The target was an Immunity protein 35 domain-containing protein from Chitinophagaceae.

Target sequence: MLNFEQAKVIALSKLKEIENEAKIRLAFFENDTLSFDYGWVFFYQSEEFVKTGDTQNMIGGNAPILIDKYDGNIYLTGTRKDIKEYVKIYSEFKKTWLS

Starting nanobody, numbered sequentially along the chain: QVQLQESGGGLVQPGGSLRLSCAASGTTVSKNDMGWYRQAPGKERELVASISSDGVLIYAESVEGRFTISRDNVKNTLYLQMNSLKPEDTAMYYCRDLTKDSWGQGTQVTVSS

Predicted complex (target, then binder):
């Protein structure tokens, strides 16, 4: 089972992949990281928006990064619903079912 | 009684495609929270893709853009279209009806050159 620092390393690696593909500097909203029973959700935006709040720097398609604490897997939510809905759905699918 | 029957697995070369089917009886696929899971040797079962009753999709990042979950309400069948398959996708794949807490027996997918 991962601790938060291990999960953050995974999330940062994924964020760097997204940066390289989009050619835009990105940063996490570090104070907004959501913790739940099965992991963490990391929210990100352009680095400039995170620093300044200037909406001209906002990017789209920035679905949050969900890291599962038990297996370290990354899951991609949509942006269609509130994040709490995705977390609820994910948690229902993740519940331990090992016999 | 709910029954879920997976099919469509097999041996395929890297880069190939497979479509998994999960034929359901005793339940209605379009009204339930449905998912595909997989389990590789020595690993825990993991969620691959899910579709909620109202159509909310979740994908594992490792399969995003390559796999597509869908359903056919007339045939009462859940699908997983798997494209650009990699050796890392080798696993037993399971269909789950979360709403009814029911599992299929699994279908083996093996990606090997």

All the structures and outcomes that follow were computed, from models evaluated where the two proteins meet, and none was measured.

## Step 1: Asp33Asn + Ser50Asp + Leu57Arg

In the starting binder, Asp33 in CDR1 and Ser50 in CDR2 rested on the target's Phe93, with Asp33 also near the like-charged target Glu92. Leu57 only grazed the target's Tyr86.

Replacing all three brought a large predicted loss. The complex could no longer be modelled reliably. A charge at position 50, against an aromatic ring, may have been costly, but the three effects could not be separated.

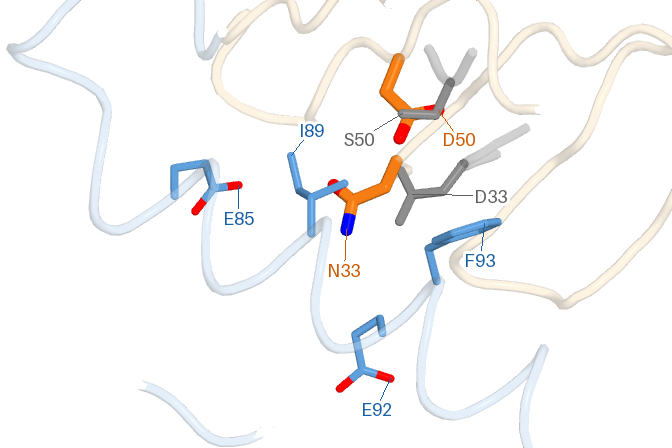
Ser50Asp and Asp33Asn near target Ile89, Glu92 and Phe93, with old side chains in gray, new ones in orange and target residues in blue. Throughout, dashed lines are the polar contacts of just the one model drawn; the text follows the consensus of the predictions, so the two can differ.

## Step 2: Leu57Val + Ile58Glu + Tyr59Val

These three binder residues were neighbours in CDR2. Leu57 brushed the target's Tyr86, Ile58 nestled among target Tyr75, Tyr86, Ile89 and Tyr90, and Tyr59 made a backbone hydrogen bond with target Leu76.

The combination was predicted to be very damaging, and no dependable pose emerged. Glutamate at 58 was a plausible culprit, since burying a carboxylate costs it the water that stabilizes its charge.

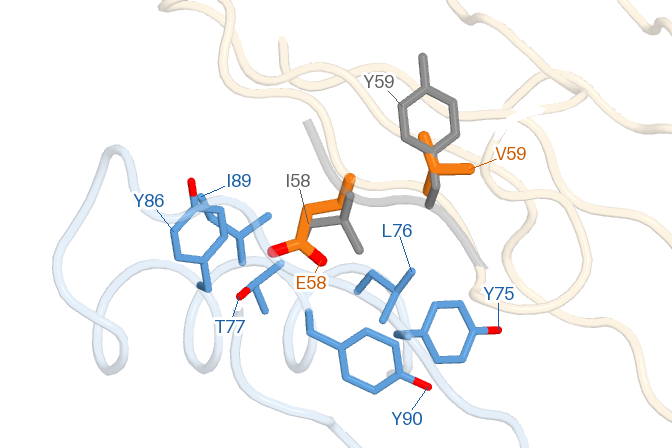
Ile58Glu and Tyr59Val, laid onto the earlier pose, beside target Tyr75, Leu76, Tyr86, Ile89 and Tyr90.

## Step 3: Leu98His

The binder's Leu98, in CDR3, lay against Glu92 and Phe93 on a target helix. Histidine there gave a large predicted loss.

It kept both contacts and added hydrogen bonds to the target's Glu92 backbone and Thr96. Meanwhile binder Tyr37 and Leu47 stopped packing against target Phe93, and binder Ile58 left target Ile89. The rigid ring may have fitted awkwardly, though the contacts alone did not explain the result.

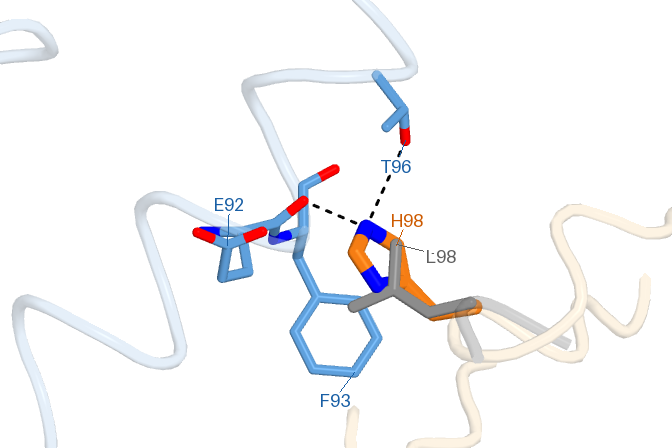
Leu98His beside target Glu92, Phe93 and Thr96.

## Step 4: Asp54Arg

In CDR2, the binder's Asp54 sat close to the target's Glu85, negative charge beside negative charge. Reversing the binder's charge was predicted to be strongly damaging.

The arginine hardly reached Glu85 and formed no salt bridge. An opposite charge on paper was therefore no guarantee of a partner, and the contacts left the size of the loss unexplained.

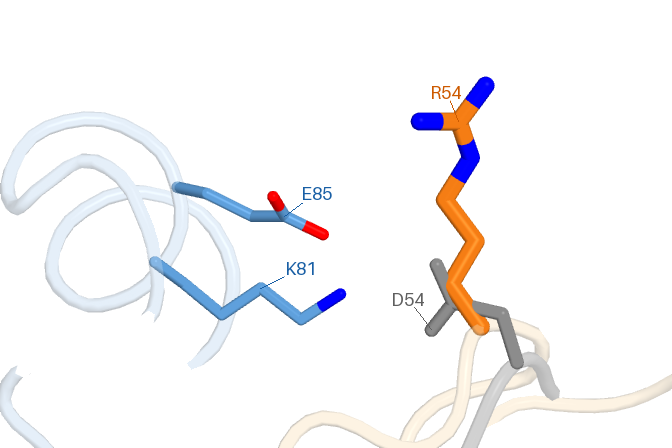
Asp54Arg with target Lys81 and Glu85.

## Step 5: Leu98Asp

This step returned to the binder's Leu98 and its contacts with target Glu92 and Phe93. The result was a large predicted loss, with no credible placement of the binder. Aspartate was probably repelled by Glu92 and poorly suited to the nonpolar face of Phe93.

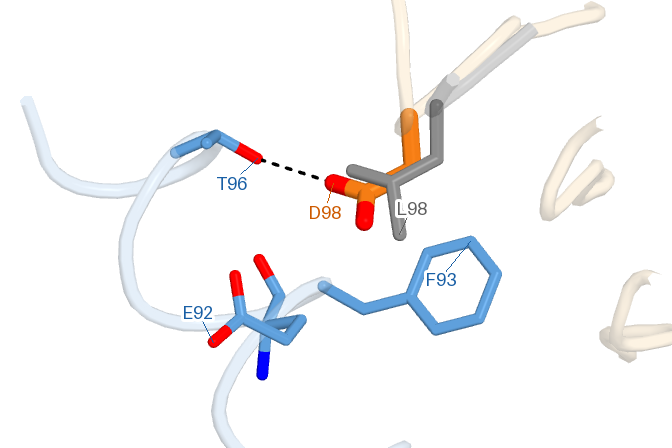
Leu98Asp near target Glu92, Phe93 and Thr96.

## Step 6: Leu98Ser

The same binder leucine, lying on target Glu92 and Phe93, now became serine. This was predicted to be advantageous, and the variant became the best design so far.

Ser98 still touched Phe93, and two hydrogen bonds appeared, from binder Arg96 to the target's Phe93 backbone and from binder Asp101 to target Thr96. The three packing contacts lost with histidine were lost here too, so they could hardly account for that earlier result. A small, uncharged side chain may have let CDR3 settle more comfortably against the helix.

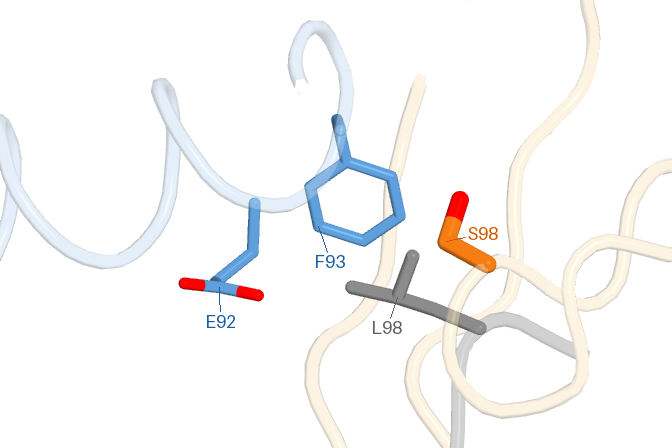
Leu98Ser beside target Glu92 and Phe93.

## Step 7: Ile58Lys

With Ser98 carried forward, the binder's Ile58 was enclosed by target Tyr75, Tyr86 and Tyr90. Lysine in its place produced a large predicted loss and left the pose uncertain. As this replacement came alone, it pointed directly to position 58, where a long, charged chain was probably a poor substitute for a compact hydrophobic one.

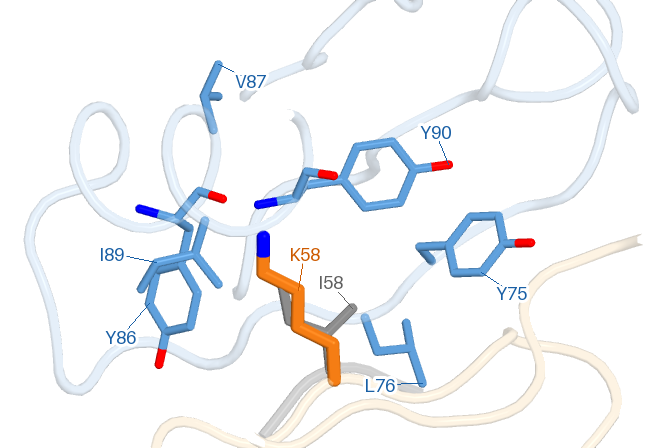
Ile58Lys, laid onto the earlier pose, among target Tyr75, Tyr86, Ile89 and Tyr90.

## Step 8: Asp33Phe + Ile58Thr + Tyr59Phe

On the binder, Asp33 touched target Phe93, Ile58 sat among the three target tyrosines, and Tyr59 paired its backbone with target Leu76.

Together the replacements were predicted to be highly damaging, and the model found no convincing arrangement. Threonine branches like isoleucine but is smaller and polar, so it may have underfilled the site. The two phenylalanines could also have contributed.

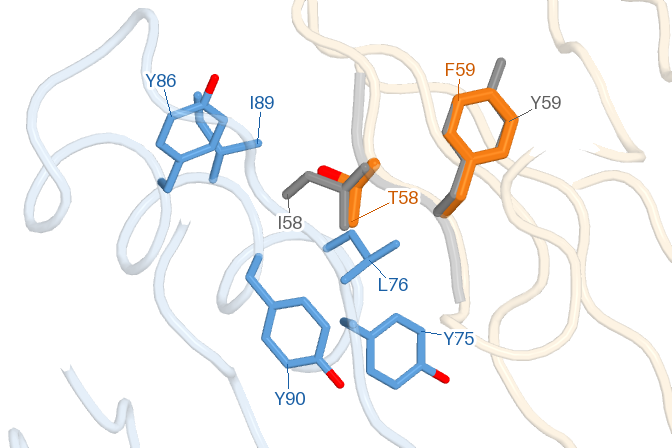
Ile58Thr and Tyr59Phe, laid onto the earlier pose, near target Tyr75, Leu76, Tyr86 and Tyr90.

## Step 9: Ser50Lys

The binder's small Ser50 lay directly against the target's Phe93. A large predicted loss followed its replacement by lysine, and again no pose could be trusted. Taken with step 1, this suggested that the spot had little tolerance for charge, and perhaps little spare room.

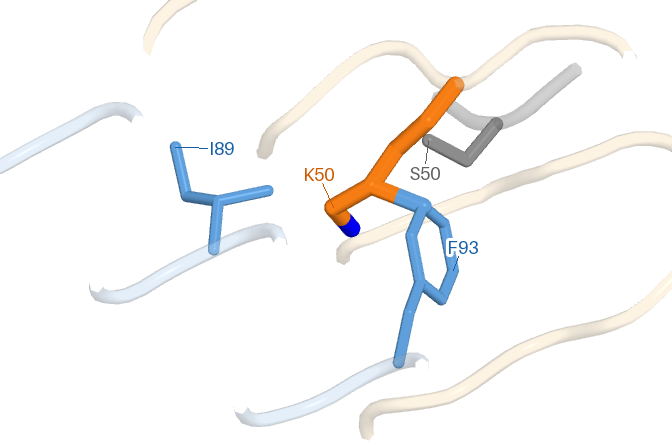
Ser50Lys beside target Ile89 and Phe93.

## Step 10: Ser98Gly

The binder's Ser98 leaned on target Phe93. Removing its side chain was predicted to be severely damaging.

Glycine scarcely met Phe93, and the hydrogen bond from binder Asp101 to target Thr96 disappeared. Smaller was not always better: glycine offered almost no surface and may have made CDR3 too flexible.

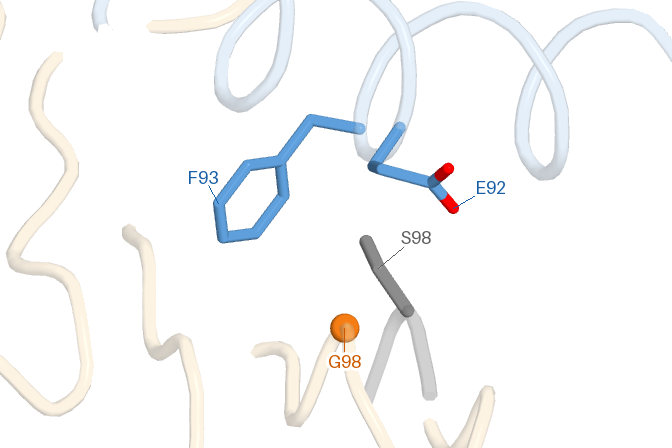
Ser98Gly near target Glu92 and Phe93.

## Step 11: Gly35Trp + Tyr59Val + Asp101Thr

The binder's Gly35, in CDR1, made only glancing contact with target Phe93. Its Tyr59 bonded to the backbone of target Leu76, and its Asp101 to target Thr96. The set gave a predicted loss, milder than the earlier ones.

Trp35 reached Glu92 and Phe93, Val59 kept the backbone bond, and Thr101 had no lasting partner. Binder Leu47 and Ile58 regained some packing, but binder Asp33 and Ser50 lost contact with Phe93, and Tyr37 lost its hydrogen bond to that residue's backbone. The bulky tryptophan may have displaced its neighbours, though it was not tested alone.

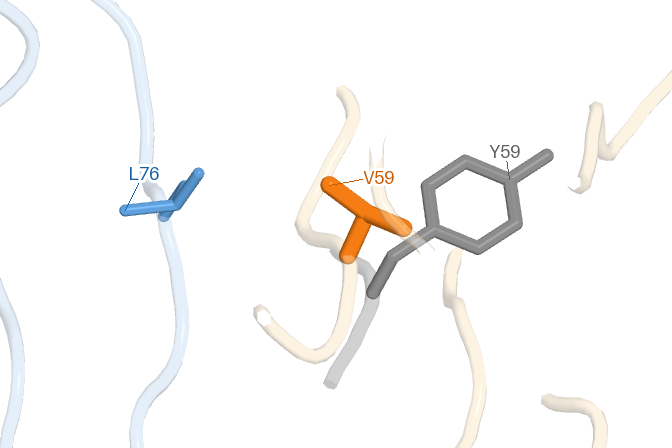
Tyr59Val beside target Leu76.

## Step 12: Ile51Asn + Ile58Arg + Tyr59Ser

In the binder's CDR2, Ile51 was at the fringe of target Phe93, Ile58 occupied the target's tyrosine cluster, and Tyr59 held the backbone of target Leu76.

The predicted loss was large, with no reliable model of the complex. Arginine at 58 echoed the lysine result, although making positions 51 and 59 small and polar may also have unsettled the loop.

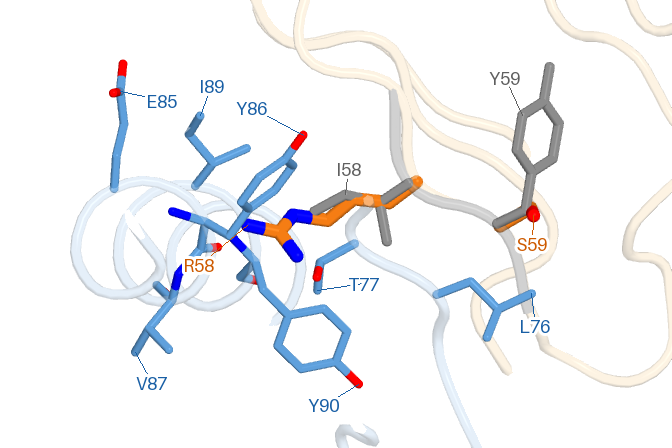
Ile58Arg and Tyr59Ser, laid onto the earlier pose, near target Leu76, Tyr86, Ile89 and Tyr90.

## Step 13: Asp33Asn + Ile58Leu + Asp101Lys

Beforehand, binder Asp33 met target Phe93, Ile58 met target Tyr75, Tyr86 and Tyr90, and Asp101 bonded to target Thr96. This trio was predicted to be very damaging.

Asn33 stayed on Phe93, but Leu58 lost Tyr86, and Lys101 merely skimmed the target's Ser99. Binder Arg96 traded its two hydrogen bonds for one to the backbone of target Thr96. Although binder Leu47 regained Phe93, both CDR2 and CDR3 seemed to fit less well.

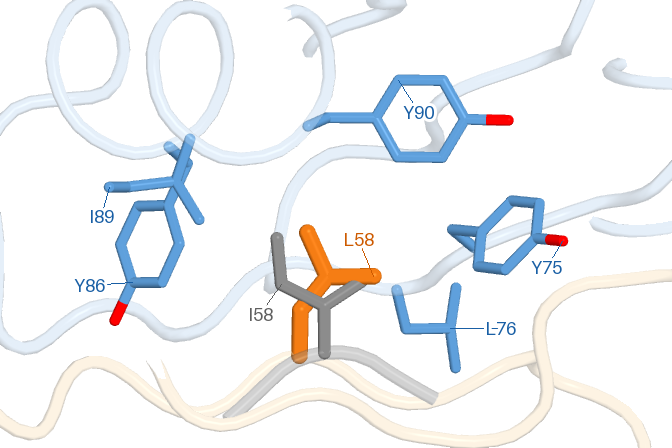
Ile58Leu among target Tyr75, Tyr86 and Tyr90.

## Step 14: Arg96Lys

The binder's Arg96, in CDR3, hydrogen-bonded to the target's Phe93 backbone and to target Thr96. Lysine preserved the charge, yet gave a large predicted loss.

All its contacts were with Thr96, including two hydrogen bonds, and binder Asp101 lost its own bond to that residue. Position 96 may need a broad, flat group able to span both Phe93 and Thr96.

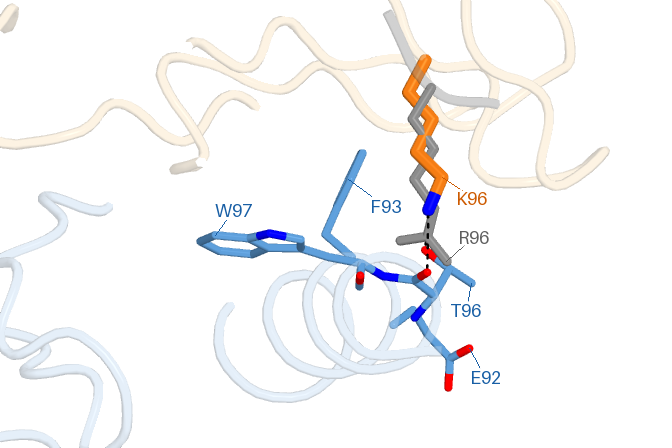
Arg96Lys near target Phe93, Thr96 and Trp97.

## Step 15: Asp101Gln

Here only the binder's Asp101, hydrogen-bonded to target Thr96, was changed. Glutamine was predicted to be tolerated, with essentially no difference, and the best design so far kept its aspartate.

Gln101 rested against Thr96 without the bond, and binder Arg96 let go of the target's Phe93 backbone. Neither hydrogen bond, then, appeared indispensable.

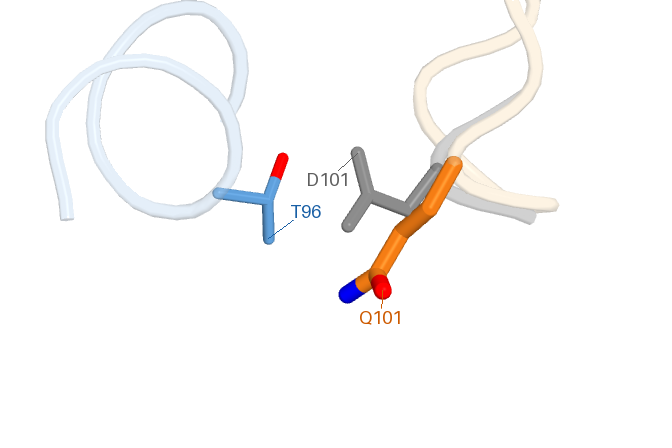
Asp101Gln beside target Thr96.

## Step 16: Ile58Leu

The binder's Ile58, between target Tyr75, Tyr86 and Tyr90, was next replaced by leucine on its own. The predicted loss was large, and the binder had no well-defined pose.

The two residues are isomers, so hydrophobicity was evidently not enough. Isoleucine branches closer to the backbone, and that shape probably matched the site or steadied the binder's strand.

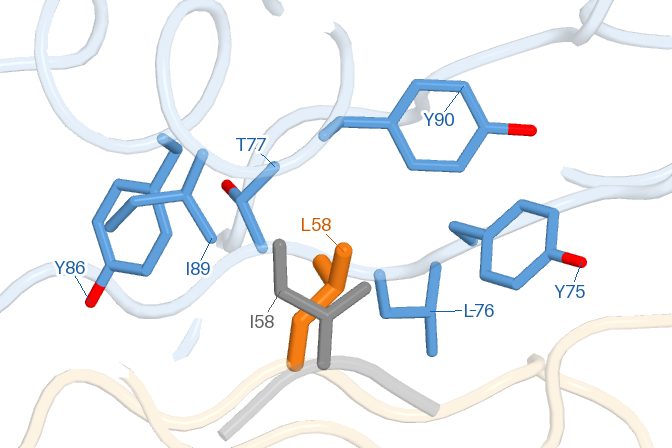
Ile58Leu among target Tyr75, Tyr86, Ile89 and Tyr90.

## Step 17: Ile58Val + Ser98Pro + Asp101Glu

Binder Ile58 touched the three target tyrosines, Ser98 touched target Phe93, and Asp101 bonded to target Thr96. Changing them together was predicted to be damaging, though less so than leucine at 58.

Val58 kept only Tyr75, and binder Val56 lost target Ile89. Pro98 lay on Glu92 and Phe93 and bonded through its backbone to Thr96, while Glu101 found no stable contact and binder Arg96 lost both hydrogen bonds. Valine may have been too short, but the CDR3 changes prevented a clean reading.

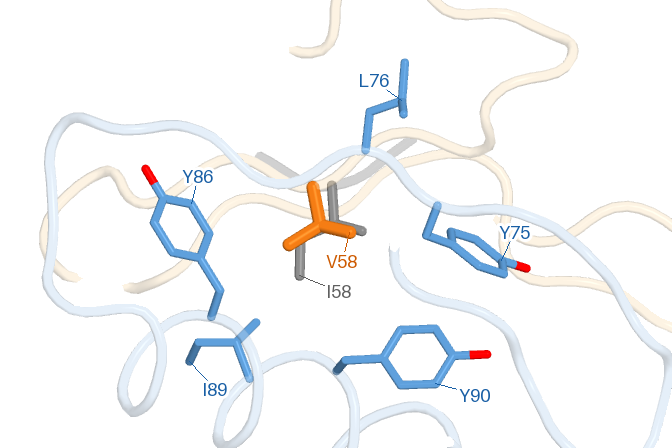
Ile58Val among target Tyr75, Tyr86 and Tyr90.

## Step 18: Gly35Tyr + Ser50Thr + Arg96Phe

These binder positions surrounded the target's Phe93. Gly35 hardly touched it, Ser50 rested on it, and Arg96 bonded to its backbone and to target Thr96. The combination was a predicted gain and became the best design so far.

Tyr35 packed against target Ile89 and Phe93 and hydrogen-bonded to the Ile89 backbone and to Glu92. Thr50 met Ile89, and Phe96 spanned Phe93 and Thr96. Binder Asp33 shifted from Phe93 to Ile89, close to Glu92, while binder Tyr37 packed on Phe93 but lost its hydrogen bond and its contact with target Trp97. Fuller coverage of the helix's nonpolar face probably outweighed those losses, although no single replacement could be credited.

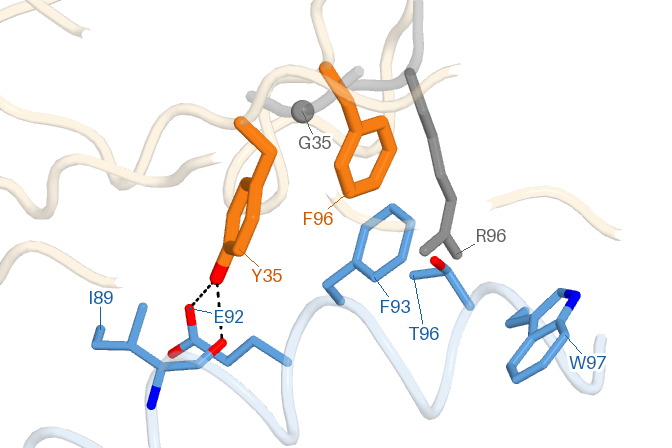
Arg96Phe and Gly35Tyr against target Ile89, Glu92, Phe93 and Thr96.

## The design and its target

The best design overall carried Gly35Tyr + Ser50Thr + Arg96Phe + Leu98Ser. It had a confidently modelled interface and represented a large predicted gain over the start.

Final sequence: QVQLQESGGGLVQPGGSLRLSCAASGTTVSKNDMYWYRQAPGKERELVATISSDGVLIYAESVEGRFTISRDNVKNTLYLQMNSLKPEDTAMYYCFDSTKDSWGQGTQVTVSS

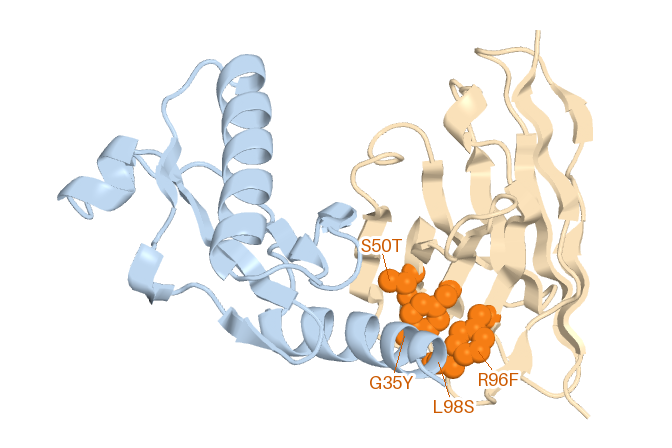
The whole final complex, with the target in pale blue, the binder in pale orange and side chains that differ from the start as orange spheres.

The predictions favored a binder that covered the target helix at Ile89, Phe93 and Thr96 with uncharged side chains. Tyrosine at binder position 35, threonine at 50 and phenylalanine at 96 did this as a set, supported by framework Tyr37 and Leu47. Position 98 did best with serine, which ended up hydrogen-bonded to target Glu92.

They also favored isoleucine at binder position 58, among target Tyr75, Tyr86, Ile89 and Tyr90, since every variant that changed it fared worse. Nearby, the backbones of binder Leu47, Tyr59 and Glu61 bonded to the target strand from Ile74 to Leu76. Binder Glu61 also formed a salt bridge with target Lys14, and Arg45 lay on target Trp97, though neither contact was tested.

The models argued against charge at binder positions 50 and 58, leucine at 58, arginine at 54, lysine at 96, and histidine, aspartate or glycine at 98. Close shape matching around the target's aromatic residues appeared to matter more than extra hydrogen bonds or nominally complementary charges.